The target is an Smr domain-containing protein from Poaceae.

Target sequence, possibly a single domain: SQFQMPELQGLIQEQNPAIDLCGLHASEAMHVLNNELNNRRKIARSTGRRLQAIIISNPRTPARLTAAIEQYLLEHGLQYTQAQPGLFRVLLQ

Starting nanobody (VHH), numbered sequentially along the chain: DVQLVESGGGVVQPGGSLRLSCVASGYTGSILVMGWYRQAPGKEREKVAHIFDSGSISYADSAKGRFTISRDESKNTVYLQMNSLRPEDTAAYYCRAIISGSGRPYWGQGTLVTVSS

Here is the predicted structure of the unmutated complex.
Amino acid sequence: SQFQMPELQGLIQEQNPAIDLCGLHASEAMHVLNNELNNRRKIARSTGRRLQAIIISNPRTPARLTAAIEQYLLEHGLQYTQAQPGLFRVLLQ
Amino acid sequence: DVQLVESGGGVVQPGGSLRLSCVASGYTGSILVMGWYRQAPGKEREKVAHIFDSGSISYADSAKGRFTISRDESKNTVYLQMNSLRPEDTAAYYCRAIISGSGRPYWGQGTLVTVSS
Repeated sequence: SQFQMPELQGLIQEQNPAIDLCGLHASEAMHVLNNELNNRRKIARSTGRRLQAIIISNPRTPARLTAAIEQYLLEHGLQYTQAQPGLFRVLLQ
Repeated sequence: DVQLVESGGGVVQPGGSLRLSCVASGYTGSILVMGWYRQAPGKEREKVAHIFDSGSISYADSAKGRFTISRDESKNTVYLQMNSLRPEDTAAYYCRAIISGSGRPYWGQGTLVTVSS
């Protein structure tokens, strides 16, 4: 419910929608993630703003996808938290 | 509103050909992945073919060698050329698109393909 994620409600808006990876094959998911984060990172850099991105994957998603997402974030030097299984908050600057 | 409109389905004899089309409209941003799924009666929906914005293409094993996915220069329309059709290709064929900035994939309403003698 919204009650379990109050800090995230203000970040998920029409202008900053969540990156929803649910129902995607692994190669699709990583392609989408790369594209969305790169675009939002460009915006953060060009505006000088600190932005946050919300990544949603199905909590029943195989651990391999969750690990791939974390590896991607670490390799790109992105700060993140995992508020619950299948949900990442990423800081972009 | 984002819309995906399929066309080109119909009834053909085994060995025949059909060309499916799907036009995406009403979106903002770019299409990252576009492609085709199908669902036969009593079966789960399955991938047929994908094309990524990079131009990379992926086919299901059942489609390799017989089906070809392509797209137009504007990248808002994809085609599925289906050759050497078999009765087991009978299904509803659905277009699916994943669009940048969106939180979910979008689906068309489907177009029916029937392969029978």

All structures and binding effects described here are computed predictions, and none of the binders has been made or assayed.

## Variant 1

The CDR3 substitution p.Ile98Trp is predicted to strengthen binding over the starting design. Tryptophan keeps isoleucine's contacts with target Leu24 and Val32 and adds a hydrogen bond to the Asp20 backbone, so a broad ring with a donor appears to suit this patch. Binder Arg96 exchanges its salt bridge with target Glu28 for a hydrogen bond to the Cys22 backbone, while binder Lys47 and Ser58 engage Glu28. This variant becomes the reference, the design on which further substitutions are made.

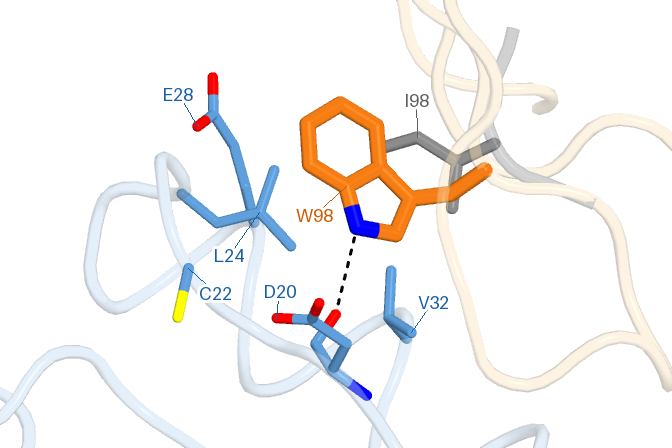
Substitution p.Ile98Trp, with the old side chain gray, the new one orange, and target Asp20, Cys22, Leu24, Glu28 and Val32 blue. Throughout, dashed lines are the polar contacts of just the one model drawn; the description keeps to bonds found in a majority of the models.

## Variant 2

With p.Gly103Thr, the design ranks far lower than the reference. Gly103 in CDR3 forms a main-chain hydrogen bond with the backbone of target Asp20, whereas the variant cannot be placed reliably. A branched side chain may obstruct this close approach.

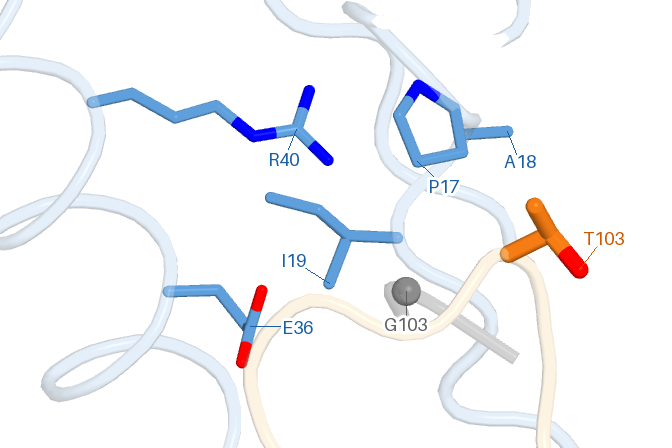
Substitution p.Gly103Thr overlaid on the reference pose, near target Pro17, Ala18, Ile19, Glu36 and Arg40.

## Variant 3

The pair p.Ser58Arg/p.Gly101Leu is predicted to weaken binding greatly. In the reference, CDR2 Ser58 hydrogen-bonds to target Glu28, and the backbone of CDR3 Gly101 to target Glu36. Both replacements add bulk, but no dependable complex emerges, and their effects cannot be separated.

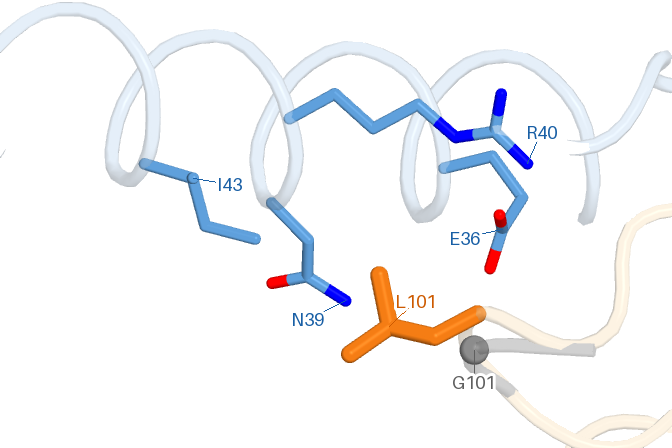
The p.Gly101Leu site with target Glu36, Asn39, Arg40 and Ile43.

## Variant 4

Carrying p.Gly101Ala alone, the nanobody is expected to be a much weaker binder. One added methyl group leaves its placement uncertain. Glycine may favor a loop conformation that presents the backbone to target Glu36.

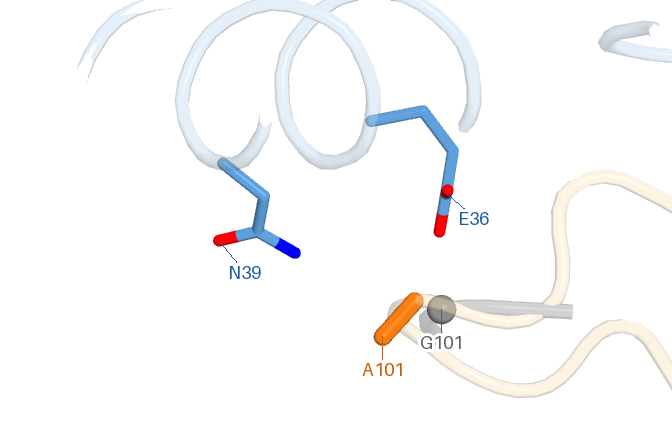
Substitution p.Gly101Ala beside target Glu36 and Asn39.

## Variant 5

The CDR2 pair p.His50Gln/p.Phe52Arg ranks far below the reference. His50 normally hydrogen-bonds to target Glu28, and Phe52 rests against target Ser27, Glu28 and His31. Removing both rings plausibly costs packing along this helix, although the variant's structure is too uncertain to show it.

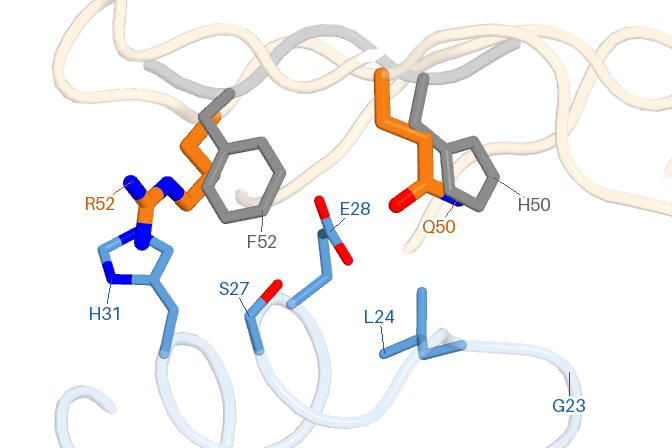
Substitutions p.His50Gln/p.Phe52Arg with target Leu24, Ser27, Glu28 and His31.

## Variant 6

In CDR1, p.Leu32Met is predicted to weaken binding. Methionine retains leucine's contacts with target Val32 and Asn35 and reaches Glu36, but binder Ser100 loses its hydrogen bonds to target Asn35 and Asn39. The longer, more flexible chain may disturb the neighboring CDR3.

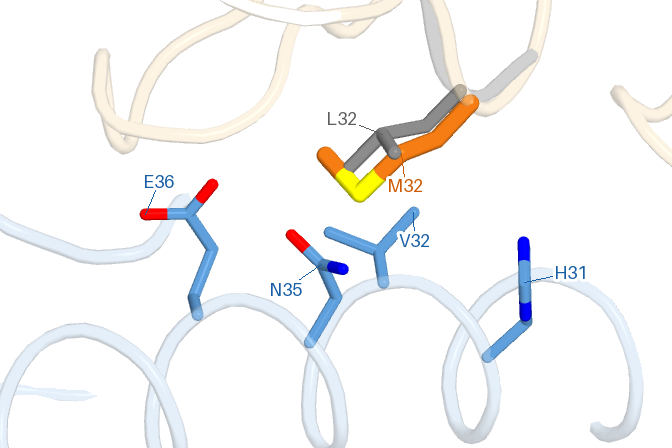
Substitution p.Leu32Met against target His31, Val32, Asn35 and Glu36.

## Variant 7

A much weaker binder is expected from p.Asp53Thr. Asp53 in CDR2 hydrogen-bonds to target His31, and with threonine no trustworthy binding mode is found. The carboxylate is probably a better partner for the imidazole than a shorter, neutral side chain.

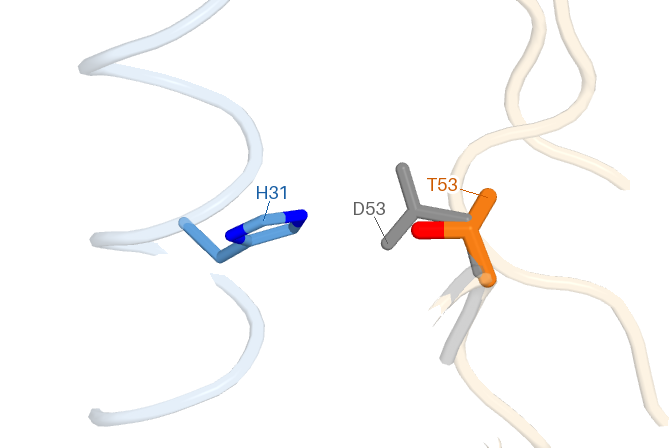
Substitution p.Asp53Thr next to target His31.

## Variant 8

Combining p.Leu32Ile/p.Gly101Val gives a design that ranks far lower. Branching close to the backbone is introduced both against target Val32 and Asn35 and at the hydrogen bond to Glu36, and the complex is unresolved. Variant 4 suggests that losing Gly101 could suffice, leaving the effect of isoleucine unknown.

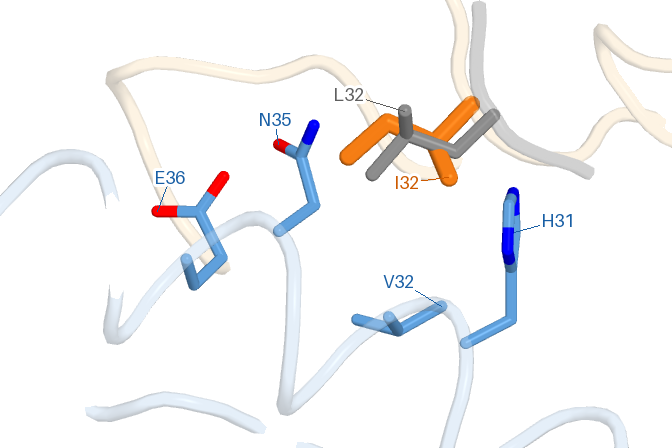
The p.Leu32Ile site with target His31, Val32, Asn35 and Glu36.

## Variant 9

Together, p.Trp98Asn/p.Gly103Met are predicted to weaken binding sharply. They remove the ring covering target Leu24 and Val32 and the glycine that meets the Asp20 backbone. Either loss could matter, and the modelled arrangement is too doubtful to distinguish them.

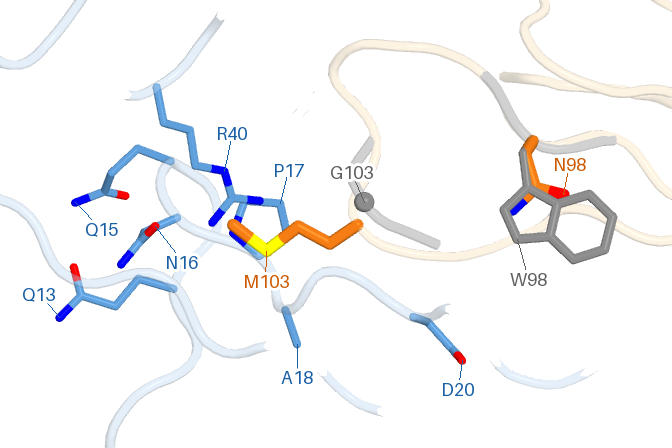
Substitutions p.Trp98Asn/p.Gly103Met overlaid on the reference pose, near target Asn16, Pro17, Ala18, Asp20 and Arg40.

## Variant 10

With p.Val33Ile/p.Ser100Asn, the nanobody is expected to be a stronger binder. Val33 in CDR1 only grazes the target, whereas the larger isoleucine settles against target Glu28, His31 and Val32. In CDR3, Asn100 lies against target Asn35, giving up serine's hydrogen bonds to Asn35 and Asn39.

The binder's Gly103 backbone gains a hydrogen bond to target Glu36, while Ser58, Arg96 and Trp98 lose theirs to target Glu28, Cys22 and Asp20, respectively. Closer packing may outweigh these losses, but neither substitution can be credited alone. Both are carried into the new reference.

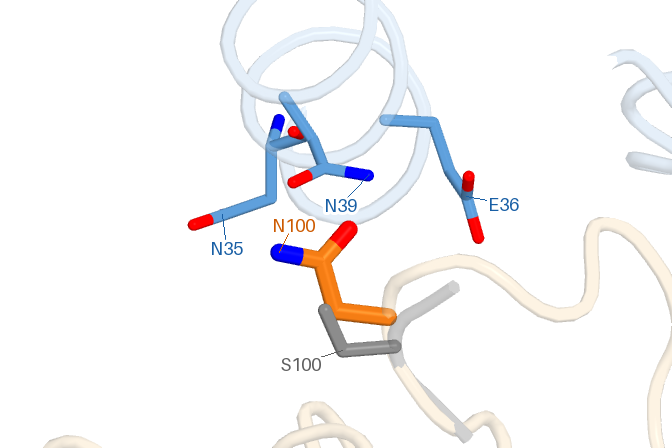
The p.Ser100Asn site with target Asn35, Glu36 and Asn39.

## Variant 11

Substitution p.Arg104Lys is predicted to leave binding essentially unchanged. Either side chain at this CDR3 position only brushes target Ala18 and Asp20, and the positive charge is conserved, consistent with a peripheral role. The reference keeps arginine.

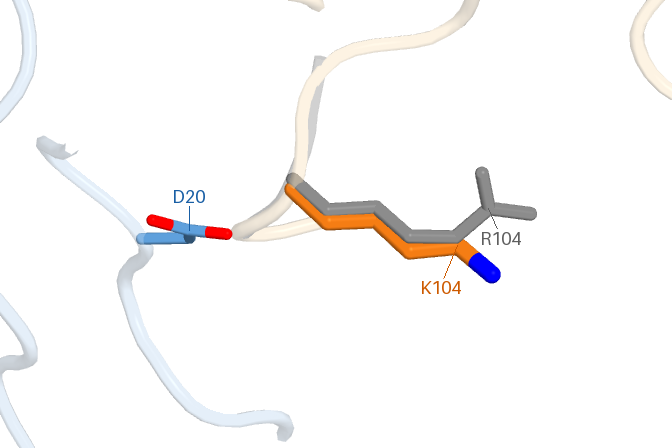
Substitution p.Arg104Lys near target Asp20.

## Variant 12

With p.Pro105Met, the design ranks far higher. Proline at this CDR3 position contacts target Asp20, while methionine reaches the hydrophobic Leu24. Binder Trp98 now also lies against target Ile19 and Asp20, and binder Arg96 takes over from Lys47 in the salt bridge to target Glu28. Both the nonpolar contact and release of proline's backbone constraint may help seat the loop. This variant becomes the reference.

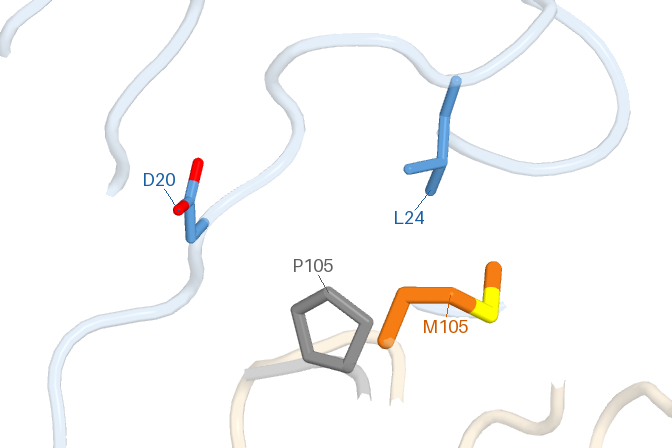
Substitution p.Pro105Met with target Asp20 and Leu24.

## Variant 13

Binding is predicted to weaken greatly with p.Gly101Ser. Glycine's backbone bonds to target Glu36 in the reference, but the serine variant has no reliable placement. A small polar group thus fares like alanine, again suggesting a conformational preference for glycine.

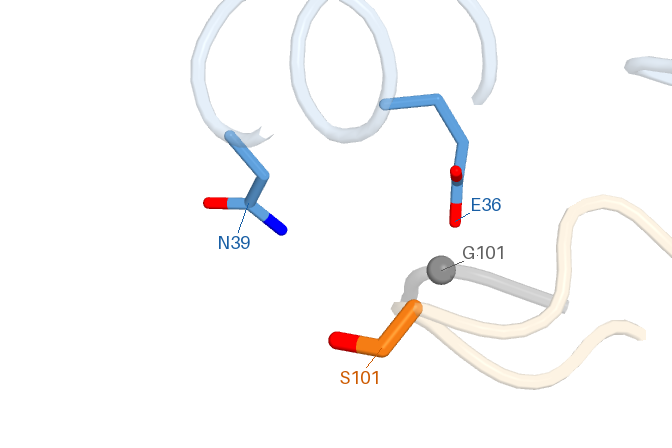
Substitution p.Gly101Ser beside target Glu36 and Asn39.

## Variant 14

The aromatic exchange p.Trp98Tyr ranks lower than the reference. Tyrosine preserves packing against target Val32 and Glu36 and the hydrogen bond to Glu36, but loses Ile19, Asp20 and Leu24. Binder Leu32 also loses contact with target Val32. A single ring appears too small to span the target's helix and adjacent loop as the indole does.

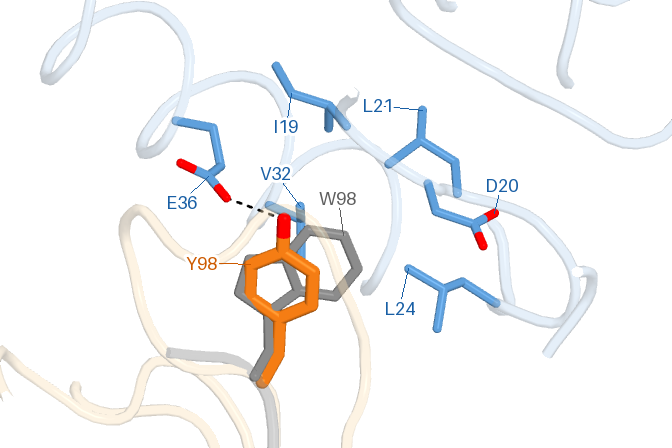
Substitution p.Trp98Tyr among target Ile19, Asp20, Leu24, Val32 and Glu36.

## Variant 15

The p.Leu32Pro/p.Ser102Asp variant is expected to be a far weaker binder. In the reference, Leu32 contacts target Val32 and Asn35, and the backbone of CDR3 Ser102 bonds to target Glu36. Proline could distort CDR1 and aspartate could repel Glu36, but no credible complex is available to support either explanation.

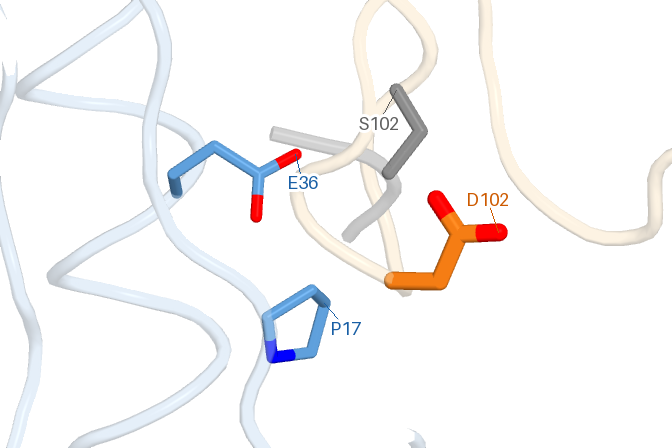
The p.Ser102Asp site with target Pro17 and Glu36.

## Variant 16

In CDR3, p.Arg96Lys/p.Asn100Glu is predicted to weaken binding. Lysine maintains the salt bridge to target Glu28, and glutamate stays against target Asn35 while adding hydrogen bonds to it and to Asn39. However, the backbones of binder Ser102 and Gly103 release target Glu36. The new bonds apparently fail to compensate, though either substitution could be responsible.

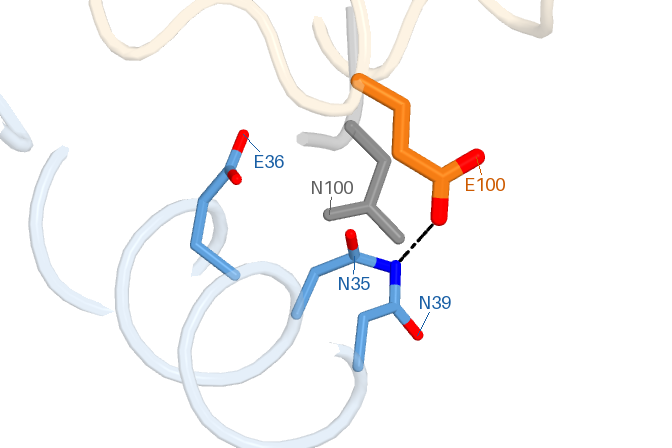
The p.Asn100Glu site with target Asn35, Glu36 and Asn39.

## Variant 17

On its own, p.Phe52His ranks far lower. Histidine remains against target Glu28 and adds a hydrogen bond to it, but loses phenylalanine's contact with target His31. A nonpolar ring covering both helix residues seems more valuable than another polar partner for Glu28.

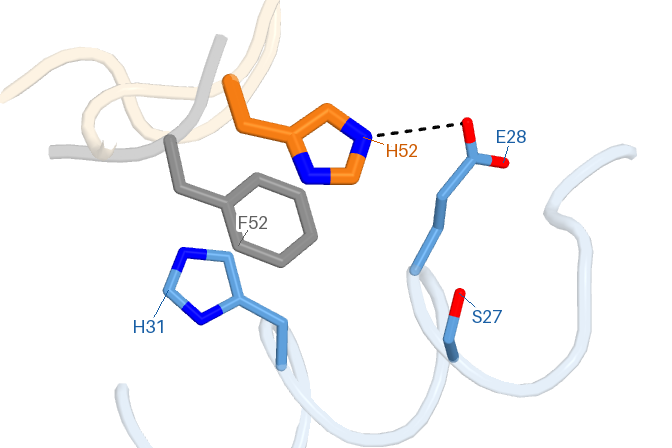
Substitution p.Phe52His facing target Ser27, Glu28 and His31.

## Variant 18

For p.Phe52Leu/p.Trp98Val, much weaker binding is predicted. Leu52 keeps target His31 but loses Glu28, and Val98 only skims target Leu24 and Val32. Other contacts shift: binder Tyr37 gains a hydrogen bond to target Glu28, while binder Gly103 loses its bond to target Asp20. Reduced aromatic surface is a likely cause, with each position's share unknown.

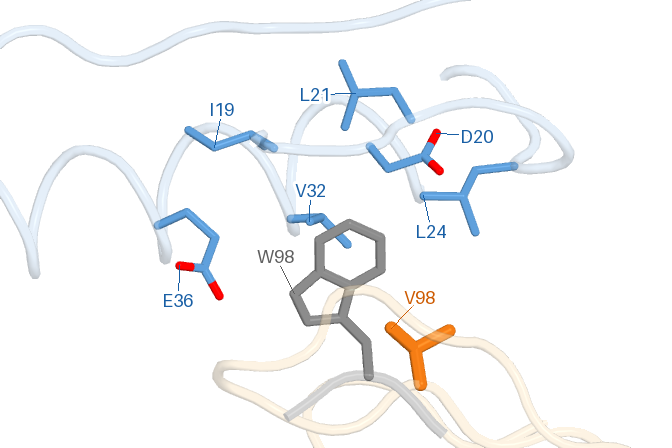
The p.Trp98Val site among target Ile19, Asp20, Leu24, Val32 and Glu36.

## Variant 19

With p.Gly101Tyr, the nanobody is expected to be a weaker binder. Tyrosine keeps the backbone hydrogen bond to target Glu36 and adds packing against Arg40 and Ile43. However, binder Asn100 leaves target Asn35, and binder Ser102 loses its bond to Glu36. A large residue can therefore fit here, but seemingly at a cost to its neighbors.

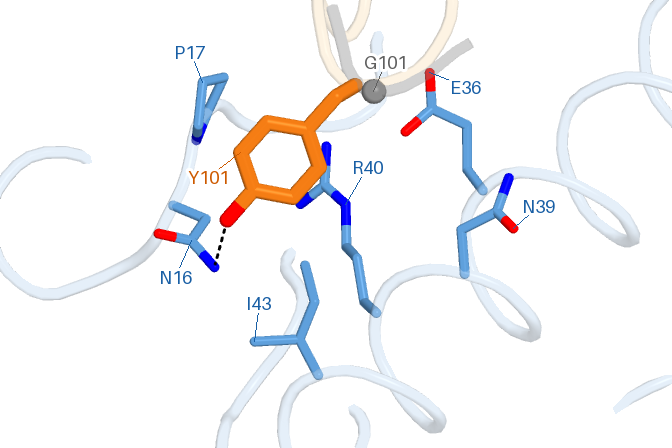
Substitution p.Gly101Tyr with target Glu36, Asn39, Arg40 and Ile43.

## Final design and target preferences

The best design overall is variant 12, which carries p.Val33Ile/p.Ile98Trp/p.Ser100Asn/p.Pro105Met and ranks far higher than the starting nanobody.

Final sequence: DVQLVESGGGVVQPGGSLRLSCVASGYTGSILIMGWYRQAPGKEREKVAHIFDSGSISYADSAKGRFTISRDESKNTVYLQMNSLRPEDTAAYYCRAWINGSGRMYWGQGTLVTVSS

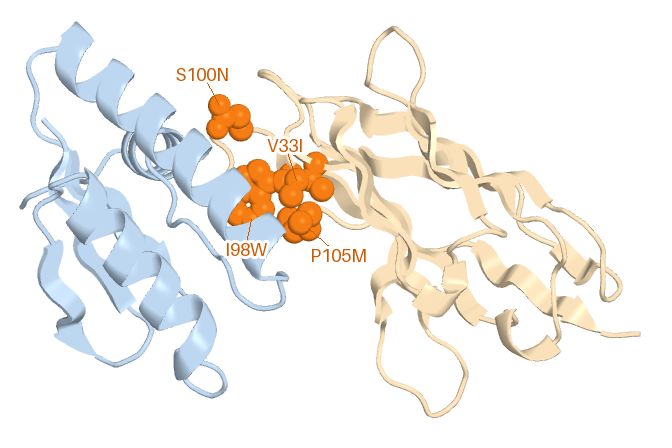
The final complex, with the target pale blue, the binder pale orange, and side chains that differ from the start as orange spheres.

The predictions favor a binder that covers target Leu24 and Val32 with large nonpolar side chains. Tryptophan at binder position 98 bridges the target's loop and helix, and methionine at 105 adds packing on Leu24. Binder Leu32 and Ile33 meet the helix, although the benefit of Ile33 is seen only together with Asn100. Around target Glu28 and His31, the favored binder residues are an aromatic, nonpolar Phe52 and an acidic Asp53, accompanied by a hydrogen-bonding His50 and a positively charged Arg96.

The predictions also favor keeping binder Gly101, Ser102 and Gly103, whose backbone engages target Glu36 and Asp20, while position 104 accepts either arginine or lysine. They argue against replacing either glycine, shrinking the rings at 52 and 98, or lengthening Leu32 to methionine. An added contact is no assurance of improvement when established packing or backbone hydrogen bonds are lost in exchange.